Interviewer: How does a binder grip long helices where greasy patches alternate with charged and polar side chains? That is the problem posed by cell division cycle protein 27 like, from Notothenioidei.

The target sequence is: MSWRKTVLSWVCAGKRTTSPDIEQTQKPTSLQSEFQSVSEETEAIRESNRVLFSQIEQVNVETAQNEDLMNRLKLERGQQRGLTEVNKHLQCVLRDLCKQNTKDPAILREKLQAAQEEKQNLEQRNDIMRQEIFLLRQKCQRDDDMEN

The starting minibinder, 93 residues long, is: DEEEIIERLEEFAEALGEDLIRLIEALFEALAKLAELREKREDAEDEMSEDEGERREKLEDKIEDAIEKIIAKIFKTMARMADIREALEKARD

Folding the sequences together gives this model.
């Protein structure tokens, strides 16, 4: 049975479903004293529950923020590693081209210039990604410092 | 007079029932989030910096602390509902 149905059953069982003919009975003094005590303790518990619900909401917000930050860091690191590997591969290709074309300086210069331009483009993108990773790590550290 | 007391007790039972539903829902959500965080930590363990690991561990600790508080409040709320039902039984006699 669903726990929601069980709790609803408790609430419904506490309510009168019919209005019976009520004979006037004298309520004992201890009943009114018990009511006052139950009322005060119940309101204290309800207030404590409200405080806890506010605390839970704050934890939920912090959890969502942390997930977003960690996902962004993971994505940027993956892209940074990918670009770094491409750059390493291009350097190997450039070295091989220089060895293969030492006999024809004009062709070598043309290929060297093209490879150097591509390398510079990749390094520029890599620096942008490194800067983004640094900013995300600063945000992560700043959030930790504010936590205290 | 007696009818007023019964009405007030019934209102308290309804309010605590609503609180209990919210507490139980919050418990299941917190348990699910904790399990999700632990799974993602295992997946990213080799790539996570020490600072990122500490941040995640602190967040998990906060969720675990919230779970303990929710469980305690569930028991206290249920105990109060039982007291209200007993008081209703006496008032209706």
């Amino acid at each position: 049975m669903s726990w929601r149905k069980t709790v609803l059953s408790w609430v419904c069982a506490g309510k009168r479903t019919t209005s019976p003919d009520i004979e006037q009975t004298q309520k004992p003094t201890s009943l009114q004293s018990e009511f006052q005590s139950v009322s005060e303790e119940t309101e204290a518990i309800r207030e404590s529950n409200r405080v806890l619900f506010s605390q839970i909401e704050q934890v939920n917000v912090e959890t969502a923020q942390n997930e977003d930050l960690m996902n962004r860091l993971k994505l940027e690191r993956g892209q940074q590693r990918g670009l770094t590997e491409v750059n390493k591969h291009l350097q190997c290709v450039l070295r091989d081209l220089c060895k293969q074309n030492t006999k024809d300086p004009a062709i070598l210069r043309e290929k060297l210039q093209a490879a150097q331009e591509e390398k510079q483009n990749l390094e520029q993108r890599n620096d942008i990604m490194r800067q983004e990773i640094f900013l995300l790590r600063q945000k992560c550290q700043r959030d930790d410092d504010m936590e205290n | 007079d007696e009818e007023e007391i019964i009405e007030r007790l019934e209102e308290f039972a309804e309010a605590l029932g609503e609180d209990l539903i919210r507490l139980i829902e919050a418990l299941f959500e917190a348990l699910a989030k904790l399990a999700e965080l632990r799974e993602k930590r295992e997946d990213a363990e080799d790539e996570m910096s020490e600072d990122e690991g500490e941040r995640r561990e602190k967040l998990e600790d906060k969720i675990e602390d919230a779970i303990e508080k929710i469980i305690a409040k569930i028991f206290k709320t249920m105990a109060r509902m039982a007291d209200i039902r007993e008081a209703l039984e006496k008032a209706r006699d």

Designer: Every structure and outcome here is predicted by computation, not measured.

Interviewer: Take the binder's arginine 22 to phenylalanine, methionine 48 to tryptophan and threonine 77 to asparagine. Upgrade or downgrade?

Designer: Neither; a predicted sideways move. Position 22 still rests against target Phe53, and 77 still hydrogen-bonds to target Asn49. Trp48, in the binder's loop, newly reaches target Met70, without net benefit. The start remains our working design, the base for each variant until one improves on it.

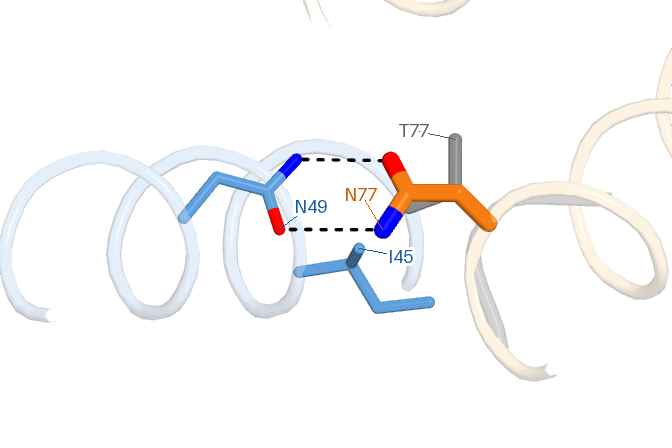
Threonine 77 to asparagine is shown beside target Ile45 and Asn49, with the old side chain gray, the new one orange and target residues blue. The close-ups each come from a single predicted structure, whose polar contacts are dashed; only those that persist from model to model count as bonds in the text.

Interviewer: What is the expected effect of leucine 9 to lysine?

Designer: It is expected to diminish binding. Either side chain lies against target Phe35 from the first helix, but lysine brings a charge to an aromatic patch, which probably suits it less.

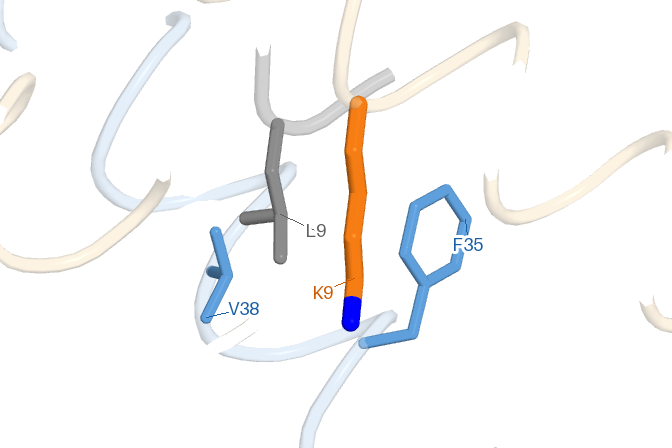
Leucine 9 to lysine appears beside target Phe35 and Val38.

Interviewer: Evaluate glutamate 10 to leucine, phenylalanine 28 to tyrosine and glutamate 52 to glutamine.

Designer: Predicted affinity decreases. Positions 10 and 28 keep their target partners, Lys15 and Trp3. On the second helix, 52 trades its salt bridge with target Arg77 for a hydrogen bond. Losing that charge pair may matter, though the swaps aren't separated.

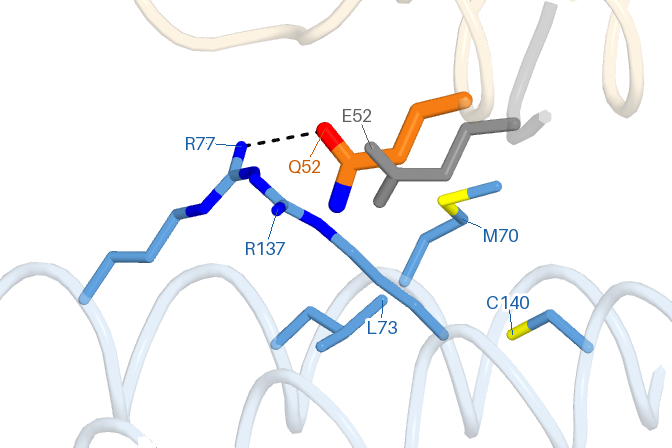
Glutamate 52 to glutamine is drawn with target Met70, Leu73 and Arg77.

Interviewer: Would glutamate 3 to arginine, lysine 62 to glutamate and methionine 78 to phenylalanine outcompete the working design?

Designer: No, that variant is predicted to lose. Binder Lys62 pairs with target Glu62 and Glu147; the swap removes both bridges and sets acid beside acid, the likeliest cause. Position 3 has no stable contact either way, and 78 stays against target Trp10.

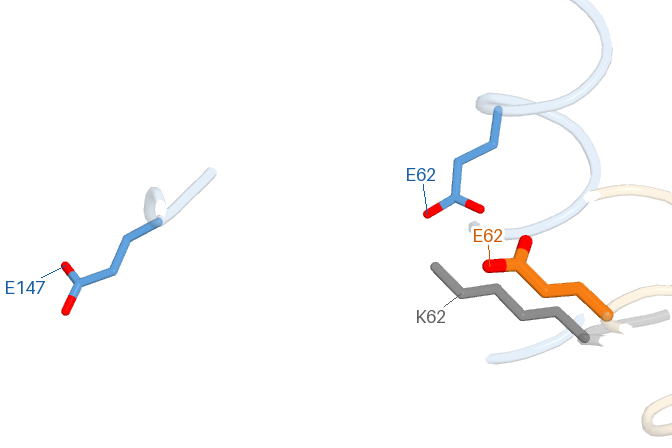
Lysine 62 to glutamate appears with target Glu62 and Glu147.

Interviewer: Is glutamate 10 to alanine, with alanine 26 to arginine and glutamate 47 to aspartate, an upgrade or a downgrade?

Designer: A predicted downgrade. Binder Asp47 keeps a backbone hydrogen bond to target Arg77 but lacks the salt bridge to target Arg81, perhaps because it is shorter. Position 10 still meets target Lys15, while 26 now puts a bulky, charged residue against target Ile56. Any of these could contribute.

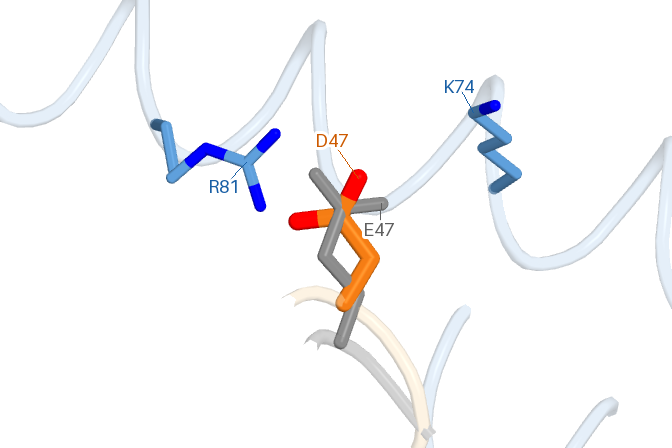
Glutamate 47 to aspartate is shown near target Lys74 and Arg81.

Interviewer: What should I expect from glutamate 2 to threonine, glutamate 14 to lysine and aspartate 19 to glutamate?

Designer: Weaker predicted binding. Reversing the charge at 14 removes its salt bridge to target Lys15. That may outweigh the bridge that 19 gains to target Arg46 while still bonding to Asn49. Binder Thr2 only grazes target Leu31.

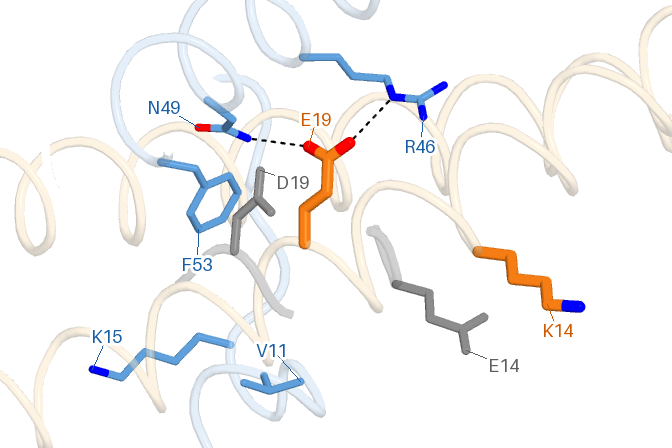
Aspartate 19 to glutamate and glutamate 14 to lysine appear with target Lys15, Arg46 and Asn49.

Interviewer: Assess glycine 17 to valine, threonine 77 to leucine and lysine 90 to tyrosine.

Designer: Computed affinity falls. Binder Val17 settles against target Val11, but 77 gives up its hydrogen bond to target Asn49, and 90 its salt bridge to target Glu34. Both replacements make only glancing contact, so they seem to offer little in return.

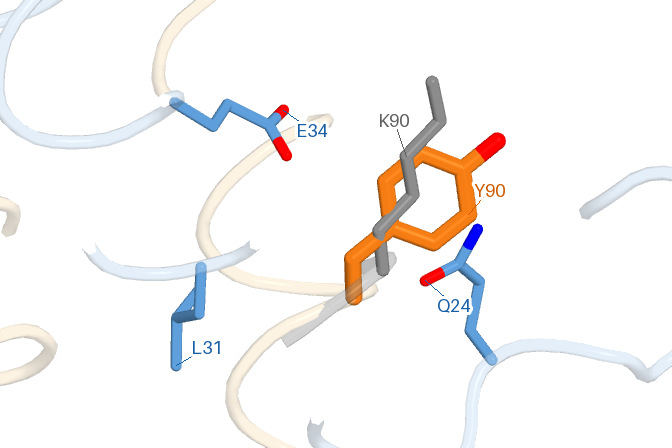
Lysine 90 to tyrosine is drawn with target Gln24, Leu31 and Glu34.

Interviewer: Would isoleucine 5 to valine, isoleucine 24 to alanine and lysine 90 to asparagine beat the working design?

Designer: No, as modelled they would lose. Binder Val5 touches target Leu31 as well as Phe35, but 24 no longer reaches target Trp3, and 90 again loses its bridge. Trimming these side chains plausibly costs both nonpolar contact and charge pairing.

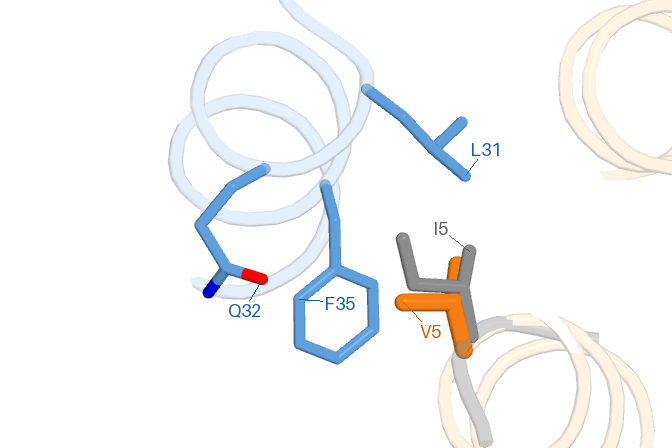
Isoleucine 5 to valine appears near target Leu31, Gln32 and Phe35, with the old binder overlaid on the new pose.

Interviewer: Glutamate 2 to alanine: a step up or down?

Designer: Neither, by prediction. Neither residue holds a contact with the target from this end of the first helix, and the swap isn't kept.

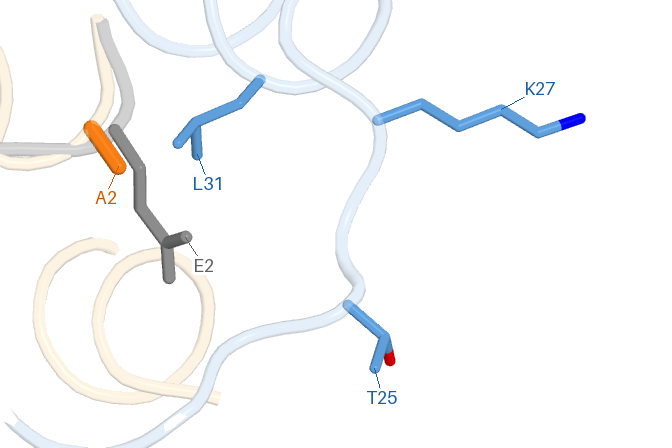
Glutamate 2 to alanine is shown with target Thr25, Lys27 and Leu31.

Interviewer: What is expected of arginine 22 to tryptophan, isoleucine 24 to phenylalanine and glutamate 52 to tyrosine?

Designer: They are expected to diminish binding greatly. Binder Trp22 spreads across target Leu52, Phe53 and Ile56, and 24 adds target Val7 to Trp3. However, 52 loses target Leu73 and the Arg77 bridge. That loss may be responsible, or the added bulk may fit poorly.

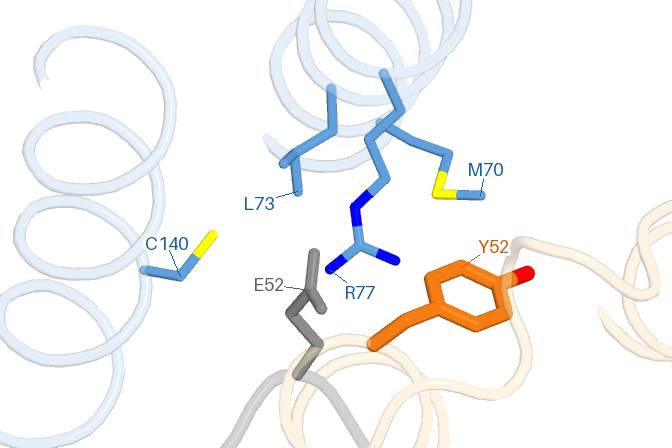
Glutamate 52 to tyrosine appears with target Met70, Leu73 and Arg77.

Interviewer: Evaluate lysine 40 to arginine.

Designer: No discernible effect on predicted affinity. The salt bridge to target Glu67 disappears although the charge is preserved, suggesting that this pair contributes little. The lysine stays.

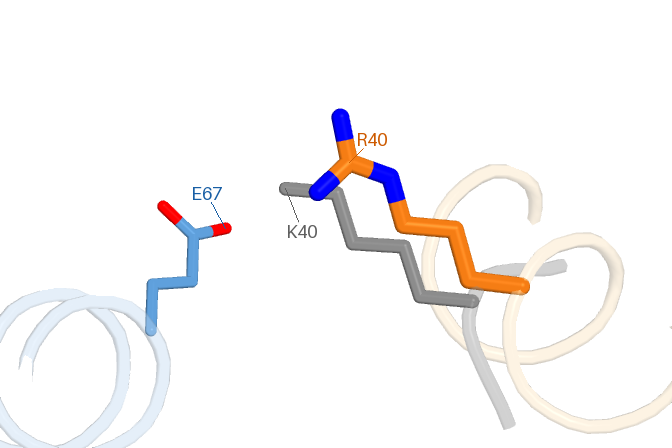
Lysine 40 to arginine is drawn beside target Glu67.

Interviewer: Would glutamate 10 to glutamine outcompete the working design?

Designer: Plausibly not; they are modelled as evenly matched. Glutamate leans on target Lys15, whereas glutamine only brushes it and its neighbours. That contact appears dispensable, and the working design is still the start.

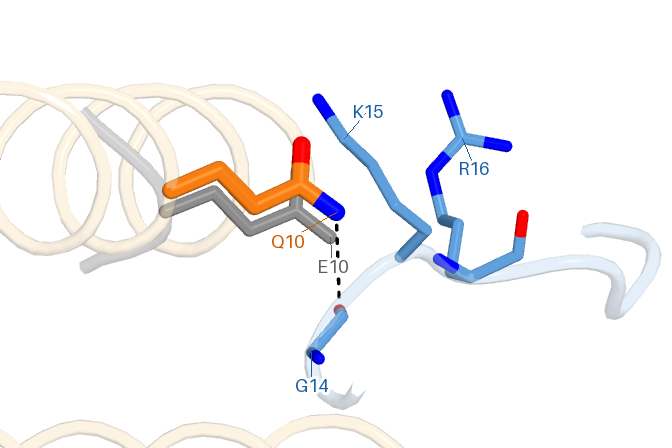
Glutamate 10 to glutamine appears near target Gly14, Lys15 and Arg16.

Interviewer: Is alanine 87 to leucine an upgrade or a downgrade?

Designer: A predicted upgrade. Alanine, late in the second helix, makes no lasting contact, while leucine reaches target Leu31, Glu34, Phe35 and Val38. It probably covers a largely nonpolar patch that a methyl group cannot reach. Binder Leu88 loses contact with target Gly14, but this variant becomes the working design.

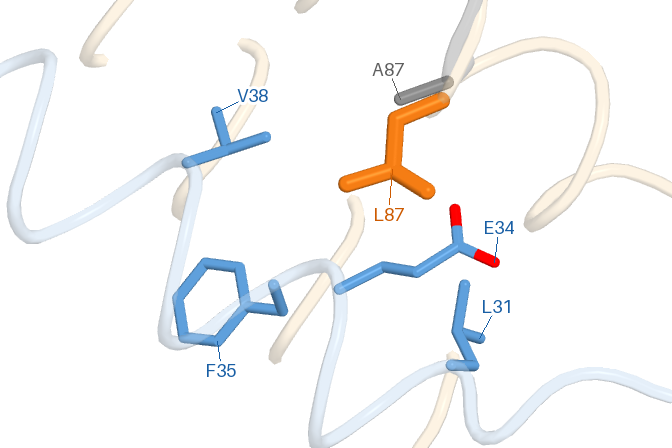
Alanine 87 to leucine is shown among target Leu31, Glu34, Phe35 and Val38.

Interviewer: On that background, what should alanine 15 to methionine, isoleucine 24 to leucine and arginine 92 to glutamate do?

Designer: They are expected to weaken binding. Positions 15 and 24 keep target Arg46 and Trp3 respectively, while 92 lets go of target Gly14. These small changes don't clearly explain the result.

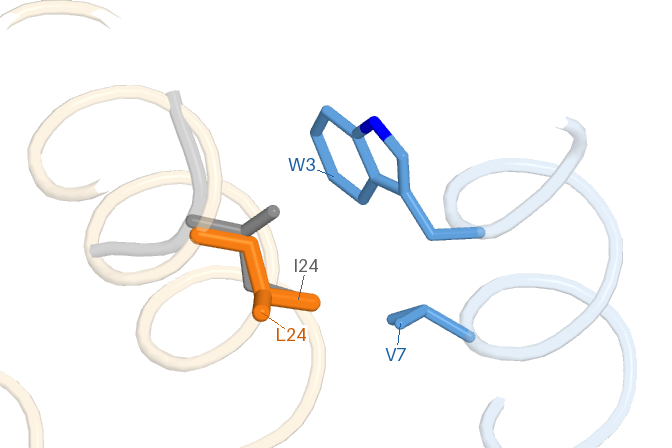
Isoleucine 24 to leucine appears beside target Trp3 and Val7.

Interviewer: How does phenylalanine 12 to glutamine affect affinity?

Designer: Computed affinity is about unchanged. Glutamine gives up the ring's contacts with target Phe35 and Glu43, stays against Ser39 and Thr42, and hydrogen-bonds to that serine. Binder Asp19 also gains a bridge to target Arg46. Polar gains may offset lost packing; the phenylalanine stays.

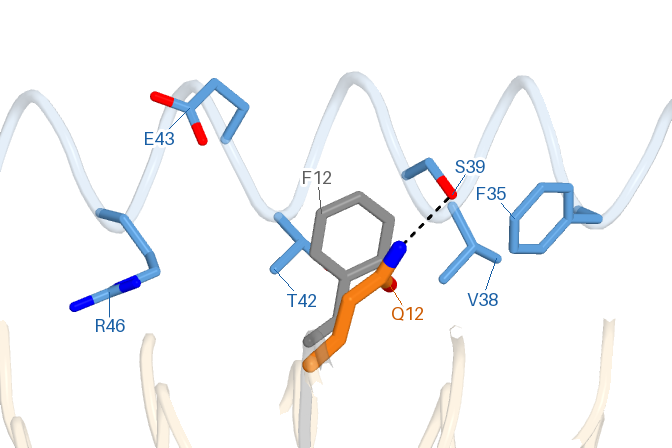
Phenylalanine 12 to glutamine is drawn with target Phe35, Ser39, Thr42 and Glu43.

Interviewer: Would arginine 56 to threonine, lysine 73 to asparagine and arginine 80 to glutamine outcompete the working design?

Designer: Yes, the prediction is that they would. Position 73 keeps its hydrogen bond to target Ser48 and adds one to Asn49. Position 80 exchanges a salt bridge with target Glu41 for hydrogen bonds to target Thr42 and the backbone of Val38. Position 56 skims the target before and after. Shorter, neutral amides may suit this polar stretch, though no single swap can take the credit. All three are kept.

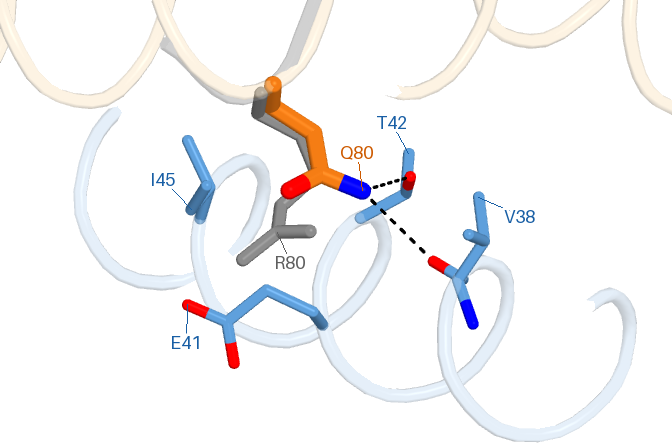
Arginine 80 to glutamine appears with target Val38, Glu41, Thr42 and Ile45.

Interviewer: Which design comes out best overall?

Designer: That one, carrying Thr56, Asn73, Gln80 and Leu87. It is predicted to bind far better than the start, with a confidently modelled interface.

Its sequence is: DEEEIIERLEEFAEALGEDLIRLIEALFEALAKLAELREKREDAEDEMSEDEGERTEKLEDKIEDAIEKIIANIFKTMAQMADIRELLEKARD

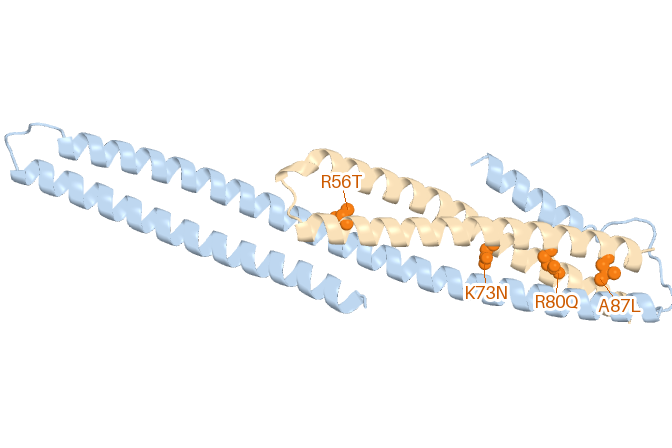
The whole final complex shows the target in pale blue and the binder in pale orange, with side chains that differ from the start as orange spheres.

Interviewer: So what does this target want from a binder?

Designer: The predictions favor nonpolar side chains around target Phe35, with leucines at binder positions 9 and 87 each supported by a single swap. They also favor neutral hydrogen-bonding residues at 73 and 80, facing the target from Val38 to Asn49, although that evidence comes from grouped swaps.

With the same caution, they favor keeping binder Ile24 against target Trp3, a hydrogen-bonding residue at 77, and complementary charges: binder Glu14, Glu52, Lys62 and Lys90 opposite target Lys15, Arg77, Glu62 and Glu34, respectively. They argue against lysine at 9, reversing those paired charges, and assuming that larger aromatics help just because they touch more of the target.